# Antibody Fv variants against the FixI HMA domain

The target is the HMA domain of nitrogen fixation protein FixI from Bradyrhizobium diazoefficiens.

Target sequence: KHIDLAVEGVHCAGCMAKIERGLSAIPDVTLARVNLTDRRVALEWKAGTLDPGRFIDRLEELGYKAY

Starting Fv, numbered sequentially along each chain (H: heavy, L: light, target residues unprefixed): VH: QVQLVQSGAEVKKPGSSVKVSCKASGGNFRTNDISWVRQAPGQGLEWMGGIIPLIDDTNYAQKFQGRVTITADESTSTAYMELSSLRSEDTAVYYCARETIPNGSSLDIWGQGTMVTVSS VL: DIQMTQSPSTLSASVGDRVTITCRASRDVSNNLAWYQQKPGKAPKLLIYLADNLQSGVPSRFSGSGSGTEFTLTISSLQPDDFATYYCQQLDYNLTFTFGGGTKVEIK

Backbone model:
Amino acid sequence: KHIDLAVEGVHCAGCMAKIERGLSAIPDVTLARVNLTDRRVALEWKAGTLDPGRFIDRLEELGYKAY
Amino acid sequence: QVQLVQSGAEVKKPGSSVKVSCKASGGNFRTNDISWVRQAPGQGLEWMGGIIPLIDDTNYAQKFQGRVTITADESTSTAYMELSSLRSEDTAVYYCARETIPNGSSLDIWGQGTMVTVSS
Amino acid sequence: DIQMTQSPSTLSASVGDRVTITCRASRDVSNNLAWYQQKPGKAPKLLIYLADNLQSGVPSRFSGSGSGTEFTLTISSLQPDDFATYYCQQLDYNLTFTFGGGTKVEIK
Repeated sequence: KHIDLAVEGVHCAGCMAKIERGLSAIPDVTLARVNLTDRRVALEWKAGTLDPGRFIDRLEELGYKAY
Repeated sequence: QVQLVQSGAEVKKPGSSVKVSCKASGGNFRTNDISWVRQAPGQGLEWMGGIIPLIDDTNYAQKFQGRVTITADESTSTAYMELSSLRSEDTAVYYCARETIPNGSSLDIWGQGTMVTVSS
Repeated sequence: DIQMTQSPSTLSASVGDRVTITCRASRDVSNNLAWYQQKPGKAPKLLIYLADNLQSGVPSRFSGSGSGTEFTLTISSLQPDDFATYYCQQLDYNLTFTFGGGTKVEIK
């Protein structure tokens, strides 16, 4: 499964690293990649019960707004 | 407001270890990323490493890799830095500092510092 | 590893002077640069983040500028309270912080 989220508050390469590490720590996530120019994050995960809202919640825990 | 209070000064012998604590009050500890920075007498600031408590992820400066261990205990809102195999050049003030919210590009809240003296 | 070079290492200035401190990175750090003030016996204090954003509570006589590899901290009119050592700092994409060597500002 795949989703792209818009992310506000991404200002630097360190932001990219924190977001990618924070999302990848969620079980069953197989890809988390930030595009700093577009202010978006691409996610892939194993099919199952994992809800995309979990990614928004994690991003907010890290201090970022996502859509 | 968030405050960081560190453990007291320590005097250590070469070859031993030191563990400095950093207790955070205020805010949500899981969302407060913590860095450790030291300063030898008369010298500049030197970053040692940091921790992202939310995911229990640590990063260390290459210079300290293998000698430093940074941990966090959410139940007590306390971060720890342990430096092993101490040498006289490890004599310094050790600071903990909170990384800027939301994304940690800088260090906006600092502890008071802990003097660690390594002498034979 | 990114090297941060500050200049000058020491400067002397009078109250009212315009003071400029420079920080150079060994490679492009975009706007990922912060400035700190430190007085003897005290922890550093954040002044400027992301190159040119003034931290809350910092007097408006402090300003930052620059991007890429060259950055400047300016104090528009030096005050007695500004006697301190100033450090620049960058965060790289590996979540590694690097500080400059510091600039001691002496008031005459």

Nothing here is measured experimentally; all structures and binding effects are computational predictions.

## The CDR3 loops

The binder is changed by H:Asn103Val, with no net effect on predicted binding. In CDR-H3, the asparagine hydrogen-bonds to the backbone of Gly9 and packs against Cys15 and Tyr64. Valine gives up the Gly9 and Cys15 contacts, lies against Lys18 and Tyr64, and hydrogen-bonds to Tyr64 through its own backbone. The exchange appears to be even, so the bond to Gly9 looks replaceable. The starting design remains the best design so far.

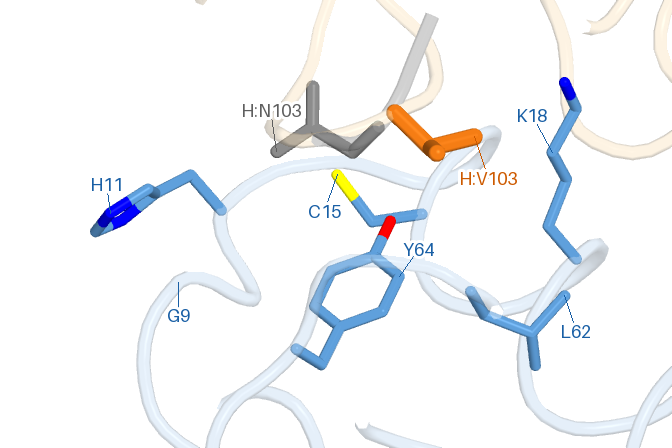
H:Asn103Val near Gly9, Cys15, Lys18 and Tyr64, with the old side chain in gray, the new one in orange and target residues in blue. Dashes in these pictures mark polar contacts in a single prediction; the discussion ignores those that don't recur across predictions.

As the model sees it, L:Leu95Ile is a loss for binding. This CDR-L3 leucine rests on Gly14, Ala17, Lys18 and Arg21, along one face of a target helix. Isoleucine is just as large and hydrophobic, yet the variant cannot be placed on the target with confidence. Its branch sits closer to the backbone, which may spoil the fit against the helix. Leucine stays.

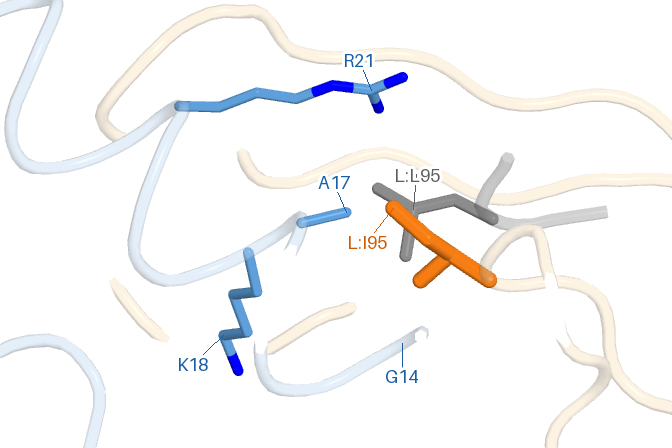
L:Leu95Ile beside Gly14, Ala17, Lys18 and Arg21.

## Lys18 and the surfaces on either side

With H:Asp33Asn/H:Pro102Val, the binder's predicted hold on the target loosens. H:Asp33, in CDR-H1, forms a salt bridge with Lys18, while H:Pro102, in CDR-H3, only grazes Gly63 and Tyr64. The pair removes both a negative charge and a ring that stiffens the loop. No reliable pose emerges, and either change could be responsible. Neither is kept.

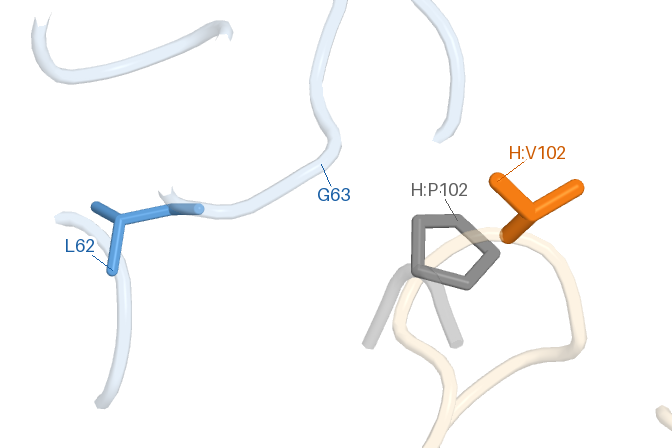
H:Pro102Val near Leu62 and Gly63.

Grafting H:Asp33Gly/L:Leu50Asn onto the best design so far weakens its predicted grip. Glycine has no side chain to pair with Lys18, and in CDR-L2 a polar amide replaces the leucine that packs on His11. Both could plausibly cost binding, but the arrangement of the complex is uncertain and their effects cannot be separated. The variant is dropped.

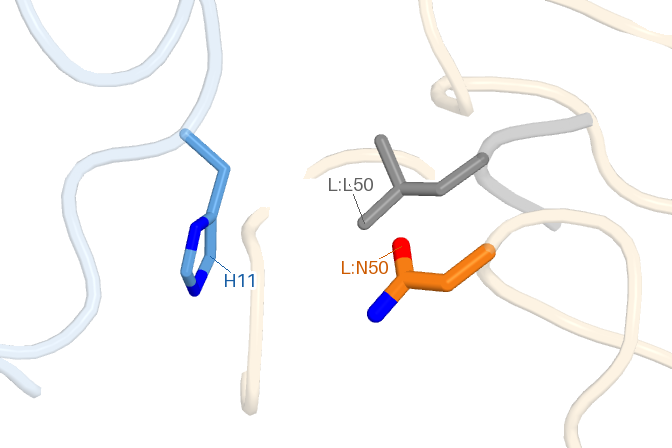
L:Leu50Asn next to His11.

Judged against the best design so far, the H:Leu54Phe variant has a looser modelled hold. The leucine, in CDR-H2, packs against Glu61 and Leu62 on a second target helix. Phenylalanine keeps the hydrophobic character, but the model finds no convincing way to seat the variant. A broad, rigid ring may be too much for this spot, and the leucine is retained.

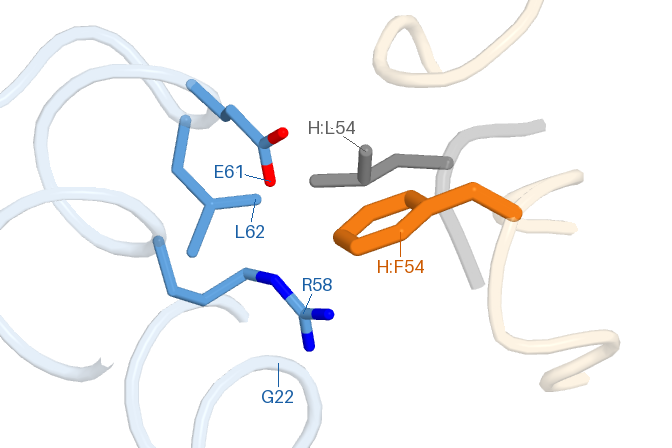
H:Leu54Phe with Gly22, Arg58, Glu61 and Leu62.

Swapping in L:Leu91Pro is expected to leave the Fv a weaker binder. L:Leu91 lies on Gly14, where the absence of a target side chain allows a close approach. Proline reaches less far and restricts the backbone, so it could reshape CDR-L3 as well as lose that contact. With no trustworthy pose, this remains conjecture. The mutation is set aside.

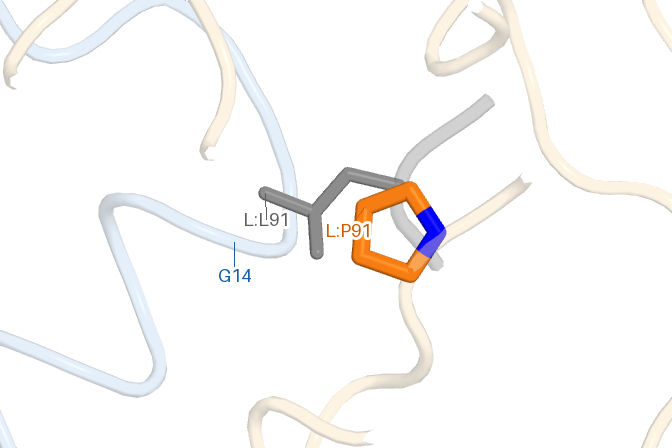
L:Leu91Pro facing Gly14.

The double mutation H:Asp33Asn/H:Leu54Tyr impairs predicted binding. It removes a charged partner of Lys18 and puts an aromatic ring where leucine meets Glu61 and Leu62. The binding mode is again unresolved. The result agrees with that of phenylalanine at H:54, although the accompanying loss of charge means it cannot be assigned to tyrosine. Both original residues stay.

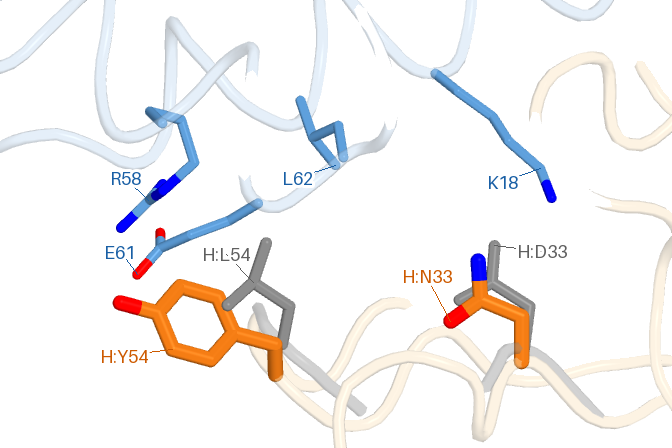
H:Asp33Asn/H:Leu54Tyr laid onto the earlier design's pose, with Lys18, Arg58, Glu61 and Leu62.

## Around Arg21, Tyr64 and Ala13

By the prediction, L:Asn94Trp is a setback for binding. This CDR-L3 asparagine only brushes Arg21, and tryptophan could in principle stack against an arginine, but the variant settles into no dependable pose. So light an original contact does not explain the loss. The large ring may crowd its neighbours or alter the loop that carries L:Leu95. Asparagine is kept.

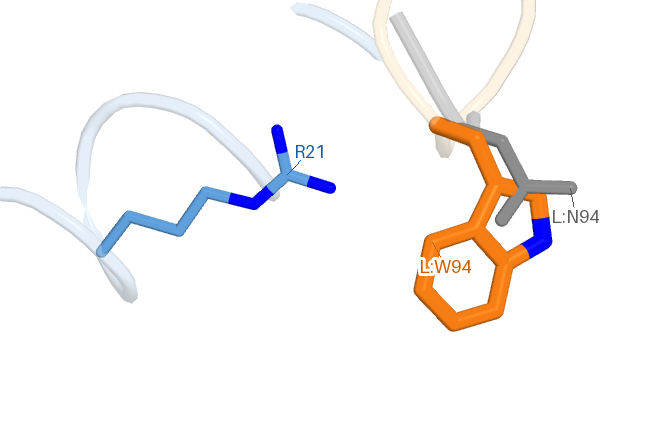
L:Asn94Trp beside Arg21.

With H:Ile55Leu/H:Asn103Gln, the computed hold on the target is essentially unchanged. In CDR-H2, isoleucine covers Arg21, Gly22 and Ala25, whereas leucine packs only on Gly22. At H:103, the longer glutamine packs on Gly9, Cys15 and Tyr64, and its hydrogen bond goes to the backbone of Gly63 in place of Gly9. Both conservative changes may be tolerated, or one may offset the other. The starting design still stands.

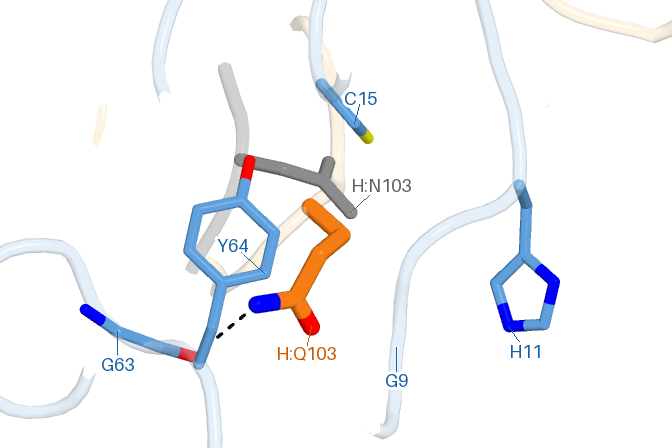
H:Asn103Gln among Gly9, His11, Cys15, Gly63 and Tyr64.

Adding H:Asp57Pro/H:Pro102Arg to the best design so far loosens its predicted grip. H:Asp57 forms a salt bridge with Arg21, which proline cannot do. Arginine at H:102 replaces a compact ring at the edge of Gly63 and Tyr64 with a long cationic chain, not far from Lys65. Lost attraction, added repulsion and altered loop shapes are all possible causes, and the modelled complex is too uncertain to choose among them. The pair is discarded.

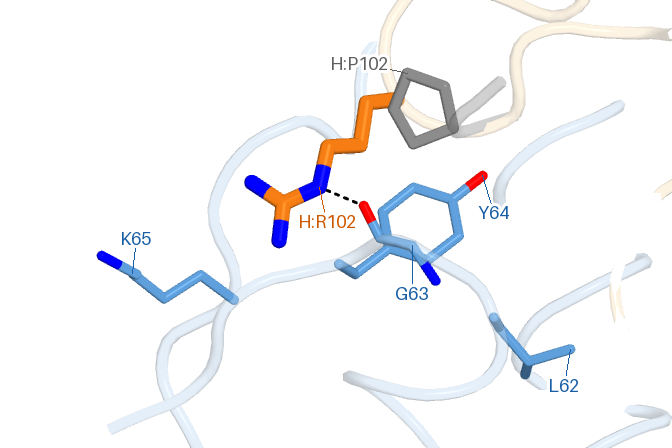
H:Pro102Arg near Leu62, Gly63, Tyr64 and Lys65.

Compared with the best design so far, the L:Tyr93Arg variant is predicted to hold neither more firmly nor more loosely. The CDR-L3 tyrosine packs on Ala13. Arginine keeps that contact and also reaches Met16, but forms no salt bridge. Its long side chain seems able to stand in for the ring without offering any advantage, so tyrosine remains.

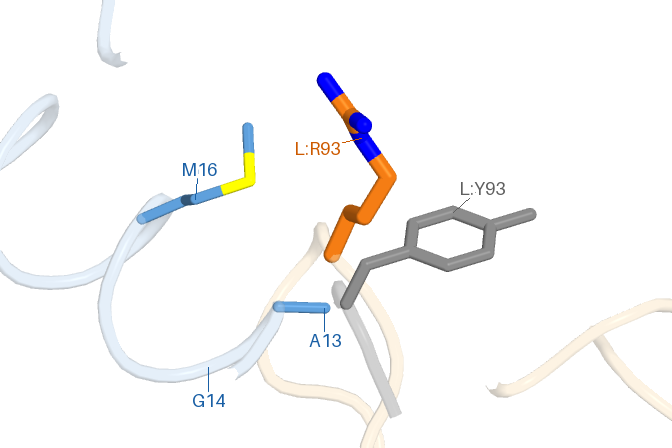
L:Tyr93Arg with Ala13, Gly14 and Met16.

## The heavy chain at Lys18 and Arg21

Swapping in H:Ile52Met makes the Fv a much stronger binder in the prediction. Both side chains pack on Lys18 from CDR-H2, and elsewhere L:Tyr93 gains a contact with Glu20. These differences alone hardly account for so large a gain. One possibility is that methionine, being unbranched and flexible, fits better along the hydrocarbon stem of the lysine and lets the whole Fv settle against the helix. This variant becomes the best design so far, and H:Met52 is carried forward.

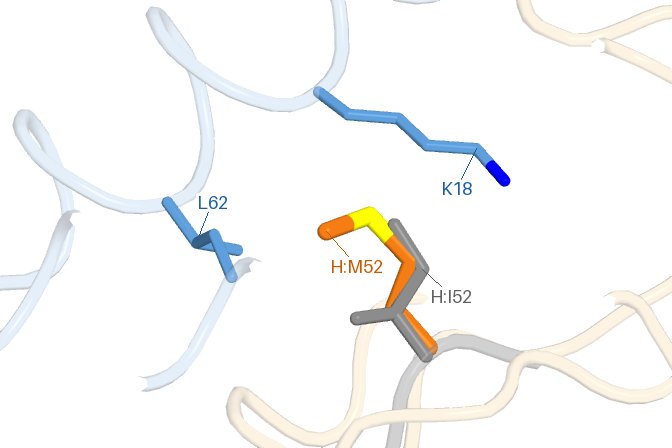
H:Ile52Met beside Lys18 and Leu62.

The binder is next changed by H:Asp33Asn alone, and a severe impairment of predicted binding follows. The salt bridge with Lys18 dwindles to a glancing contact. H:Asn103 also stops packing on Tyr64, L:Tyr93 leaves Glu20, and H:Arg30 comes close to the like-charged Arg58. H:Pro102 gains packing on Gly63 and a backbone hydrogen bond to Tyr64, which do not make up the difference.

Asparagine has nearly the shape of aspartate, so the missing charge is the likely cause, even though H:Glu99 also pairs with Lys18. That reading fits all the earlier double mutants that remove H:Asp33, without clearing their other mutations. The aspartate stays.

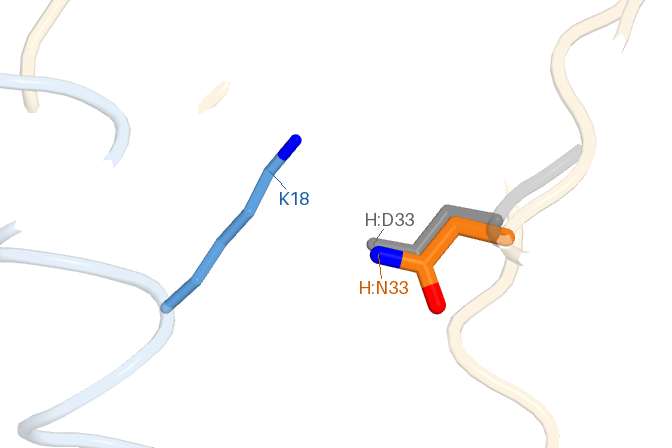
H:Asp33Asn facing Lys18.

In the model, H:Asn59Leu is a major loss for binding. This CDR-H2 asparagine hydrogen-bonds to Arg21. Leucine is similar in size and still packs against the arginine, but it cannot accept a hydrogen bond. The guanidinium group apparently needs a polar partner here, and hydrophobic contact is a poor substitute. The H:Ile52Met design remains the best so far.

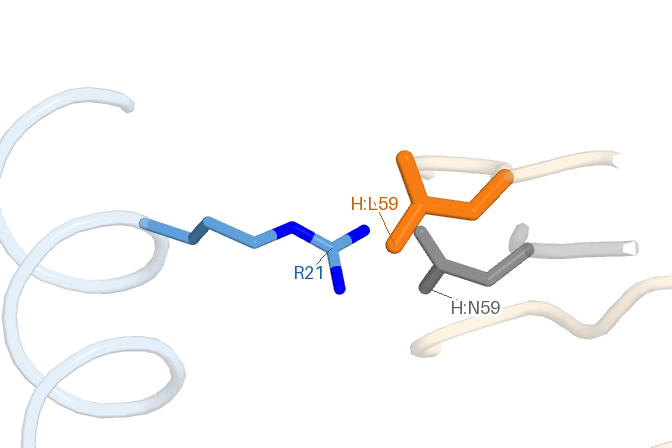
H:Asn59Leu against Arg21.

## The Cys12, Tyr64 and Glu61 patches

With H:Asn103Pro/H:Ser105His, the binder's predicted hold tightens. In the H:Met52 background, H:Asn103 packs on Gly9, Cys15 and Tyr64 and hydrogen-bonds to both Tyr64 and the Gly9 backbone. Proline instead packs on Lys18 and Tyr64, with a hydrogen bond from its backbone to Tyr64. Histidine at H:105, like the serine before it, only skims Cys12 and Cys15. Elsewhere, H:Pro102 now packs on Tyr64 and L:Leu50 on Cys12, while L:Leu91 loses its contact with Gly14.

Valine makes the same contacts at H:103 with no predicted benefit in the starting design, so those contacts are probably not the whole explanation. Consecutive prolines may hold CDR-H3 in a suitable shape, or the histidine may contribute indirectly. Neither mutation is tested alone, and both are carried forward in the new best design so far.

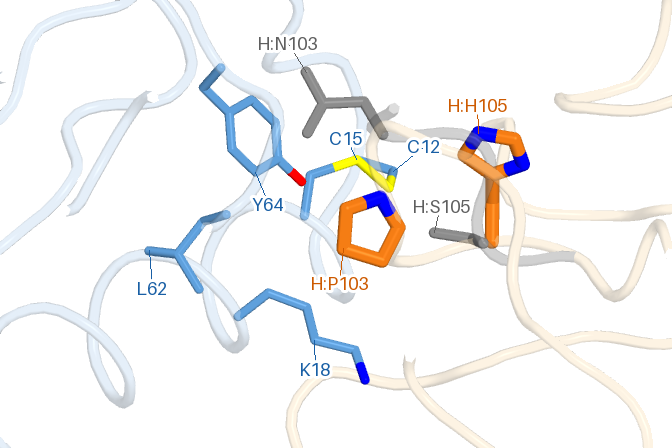
H:Asn103Pro/H:Ser105His with Cys12, Cys15, Lys18 and Tyr64, the old binder laid onto the new pose.

Grafting H:Ile55Phe/H:Pro103Arg onto this design sharply loosens its predicted grip. A bulky ring replaces the isoleucine that fits over Arg21, Gly22 and Ala25, and a flexible, positive side chain replaces the proline that packs on Lys18 and Tyr64. Crowding at the helix and repulsion from Lys18 are both plausible, but the variant has no well-defined pose and neither mutation is isolated. Both are dropped.

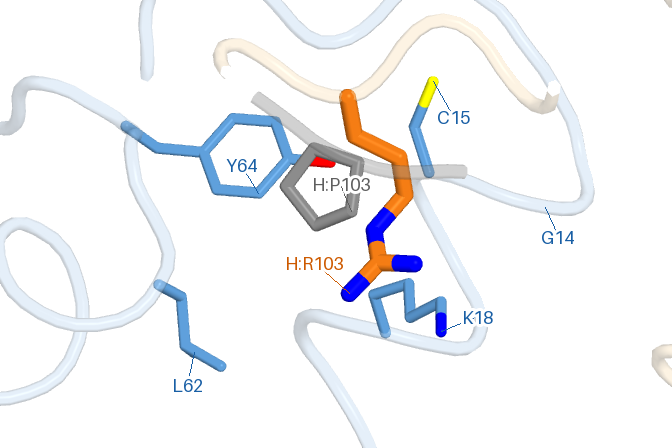
H:Pro103Arg laid onto the earlier design's pose, near Cys15, Lys18, Leu62 and Tyr64.

Set against the best design so far, the H:Thr31Arg variant has about the same computed hold. Threonine in CDR-H1 packs on Glu61, and arginine does likewise without forming a salt bridge. Placing an opposite charge nearby is evidently not enough here, perhaps because the site remains exposed to water. Threonine is retained.

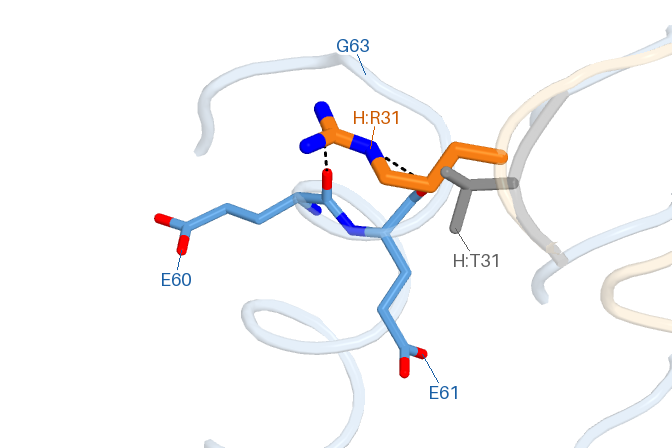
H:Thr31Arg near Glu60, Glu61 and Gly63.

## The whole interface

The best design overall carries H:Ile52Met/H:Asn103Pro/H:Ser105His. It is predicted to bind far better than the starting Fv, with moderate confidence in the modelled interface.

Final sequence: VH: QVQLVQSGAEVKKPGSSVKVSCKASGGNFRTNDISWVRQAPGQGLEWMGGIMPLIDDTNYAQKFQGRVTITADESTSTAYMELSSLRSEDTAVYYCARETIPPGHSLDIWGQGTMVTVSS VL: DIQMTQSPSTLSASVGDRVTITCRASRDVSNNLAWYQQKPGKAPKLLIYLADNLQSGVPSRFSGSGSGTEFTLTISSLQPDDFATYYCQQLDYNLTFTFGGGTKVEIK

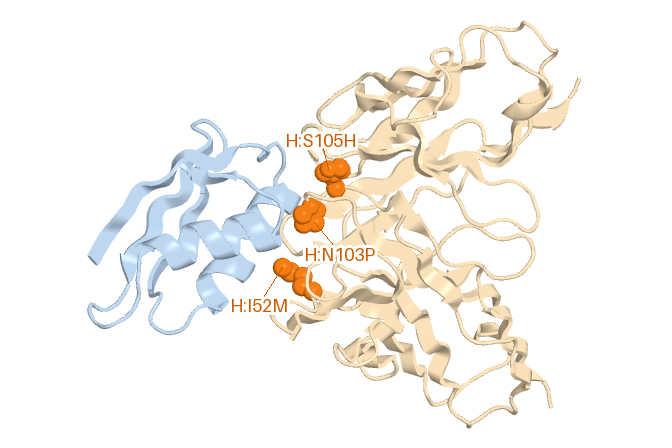
The final complex, with the target in pale blue, the binder in pale orange and side chains that differ from the start as orange spheres.

The predictions favor a binder that meets Lys18 and Arg21 with both polar partners and nonpolar packing. Lys18 takes salt bridges from H:Asp33 and H:Glu99, while H:Met52, H:Pro103 and L:Leu95 pack against it. Arg21 takes a salt bridge from H:Asp57 and hydrogen bonds from H:Asn59 and the backbone of L:Asn94. The clearest preferences are for a negative charge at H:33, a hydrogen-bonding side chain at H:59 and methionine over isoleucine at H:52. The case for H:Asp57 rests on its contact and a double mutant, and H:Glu99 is untested.

Along the helices, the predictions favor aliphatic side chains of matching shape: leucine at H:54 against Glu61 and Leu62, leucine at L:95 against Ala17, Lys18 and Arg21, and isoleucine or possibly leucine at H:55 over Gly22. At Tyr64 they favor H:Pro102 and H:Pro103, the latter introduced together with H:His105. The light chain completes the interface with L:Asn31, L:Asn32 and L:Leu50 at His11 and Cys12, and with L:Tyr93, which lies along the helix from Ala13 and hydrogen-bonds to Glu20.

The changes the predictions disfavor are neutralizing H:Asp33, making H:59 hydrophobic, and placing large rings at H:54 or L:94, isoleucine at L:95 or proline at L:91. Arginine is tolerated at H:31 and L:93, but brings no predicted gain.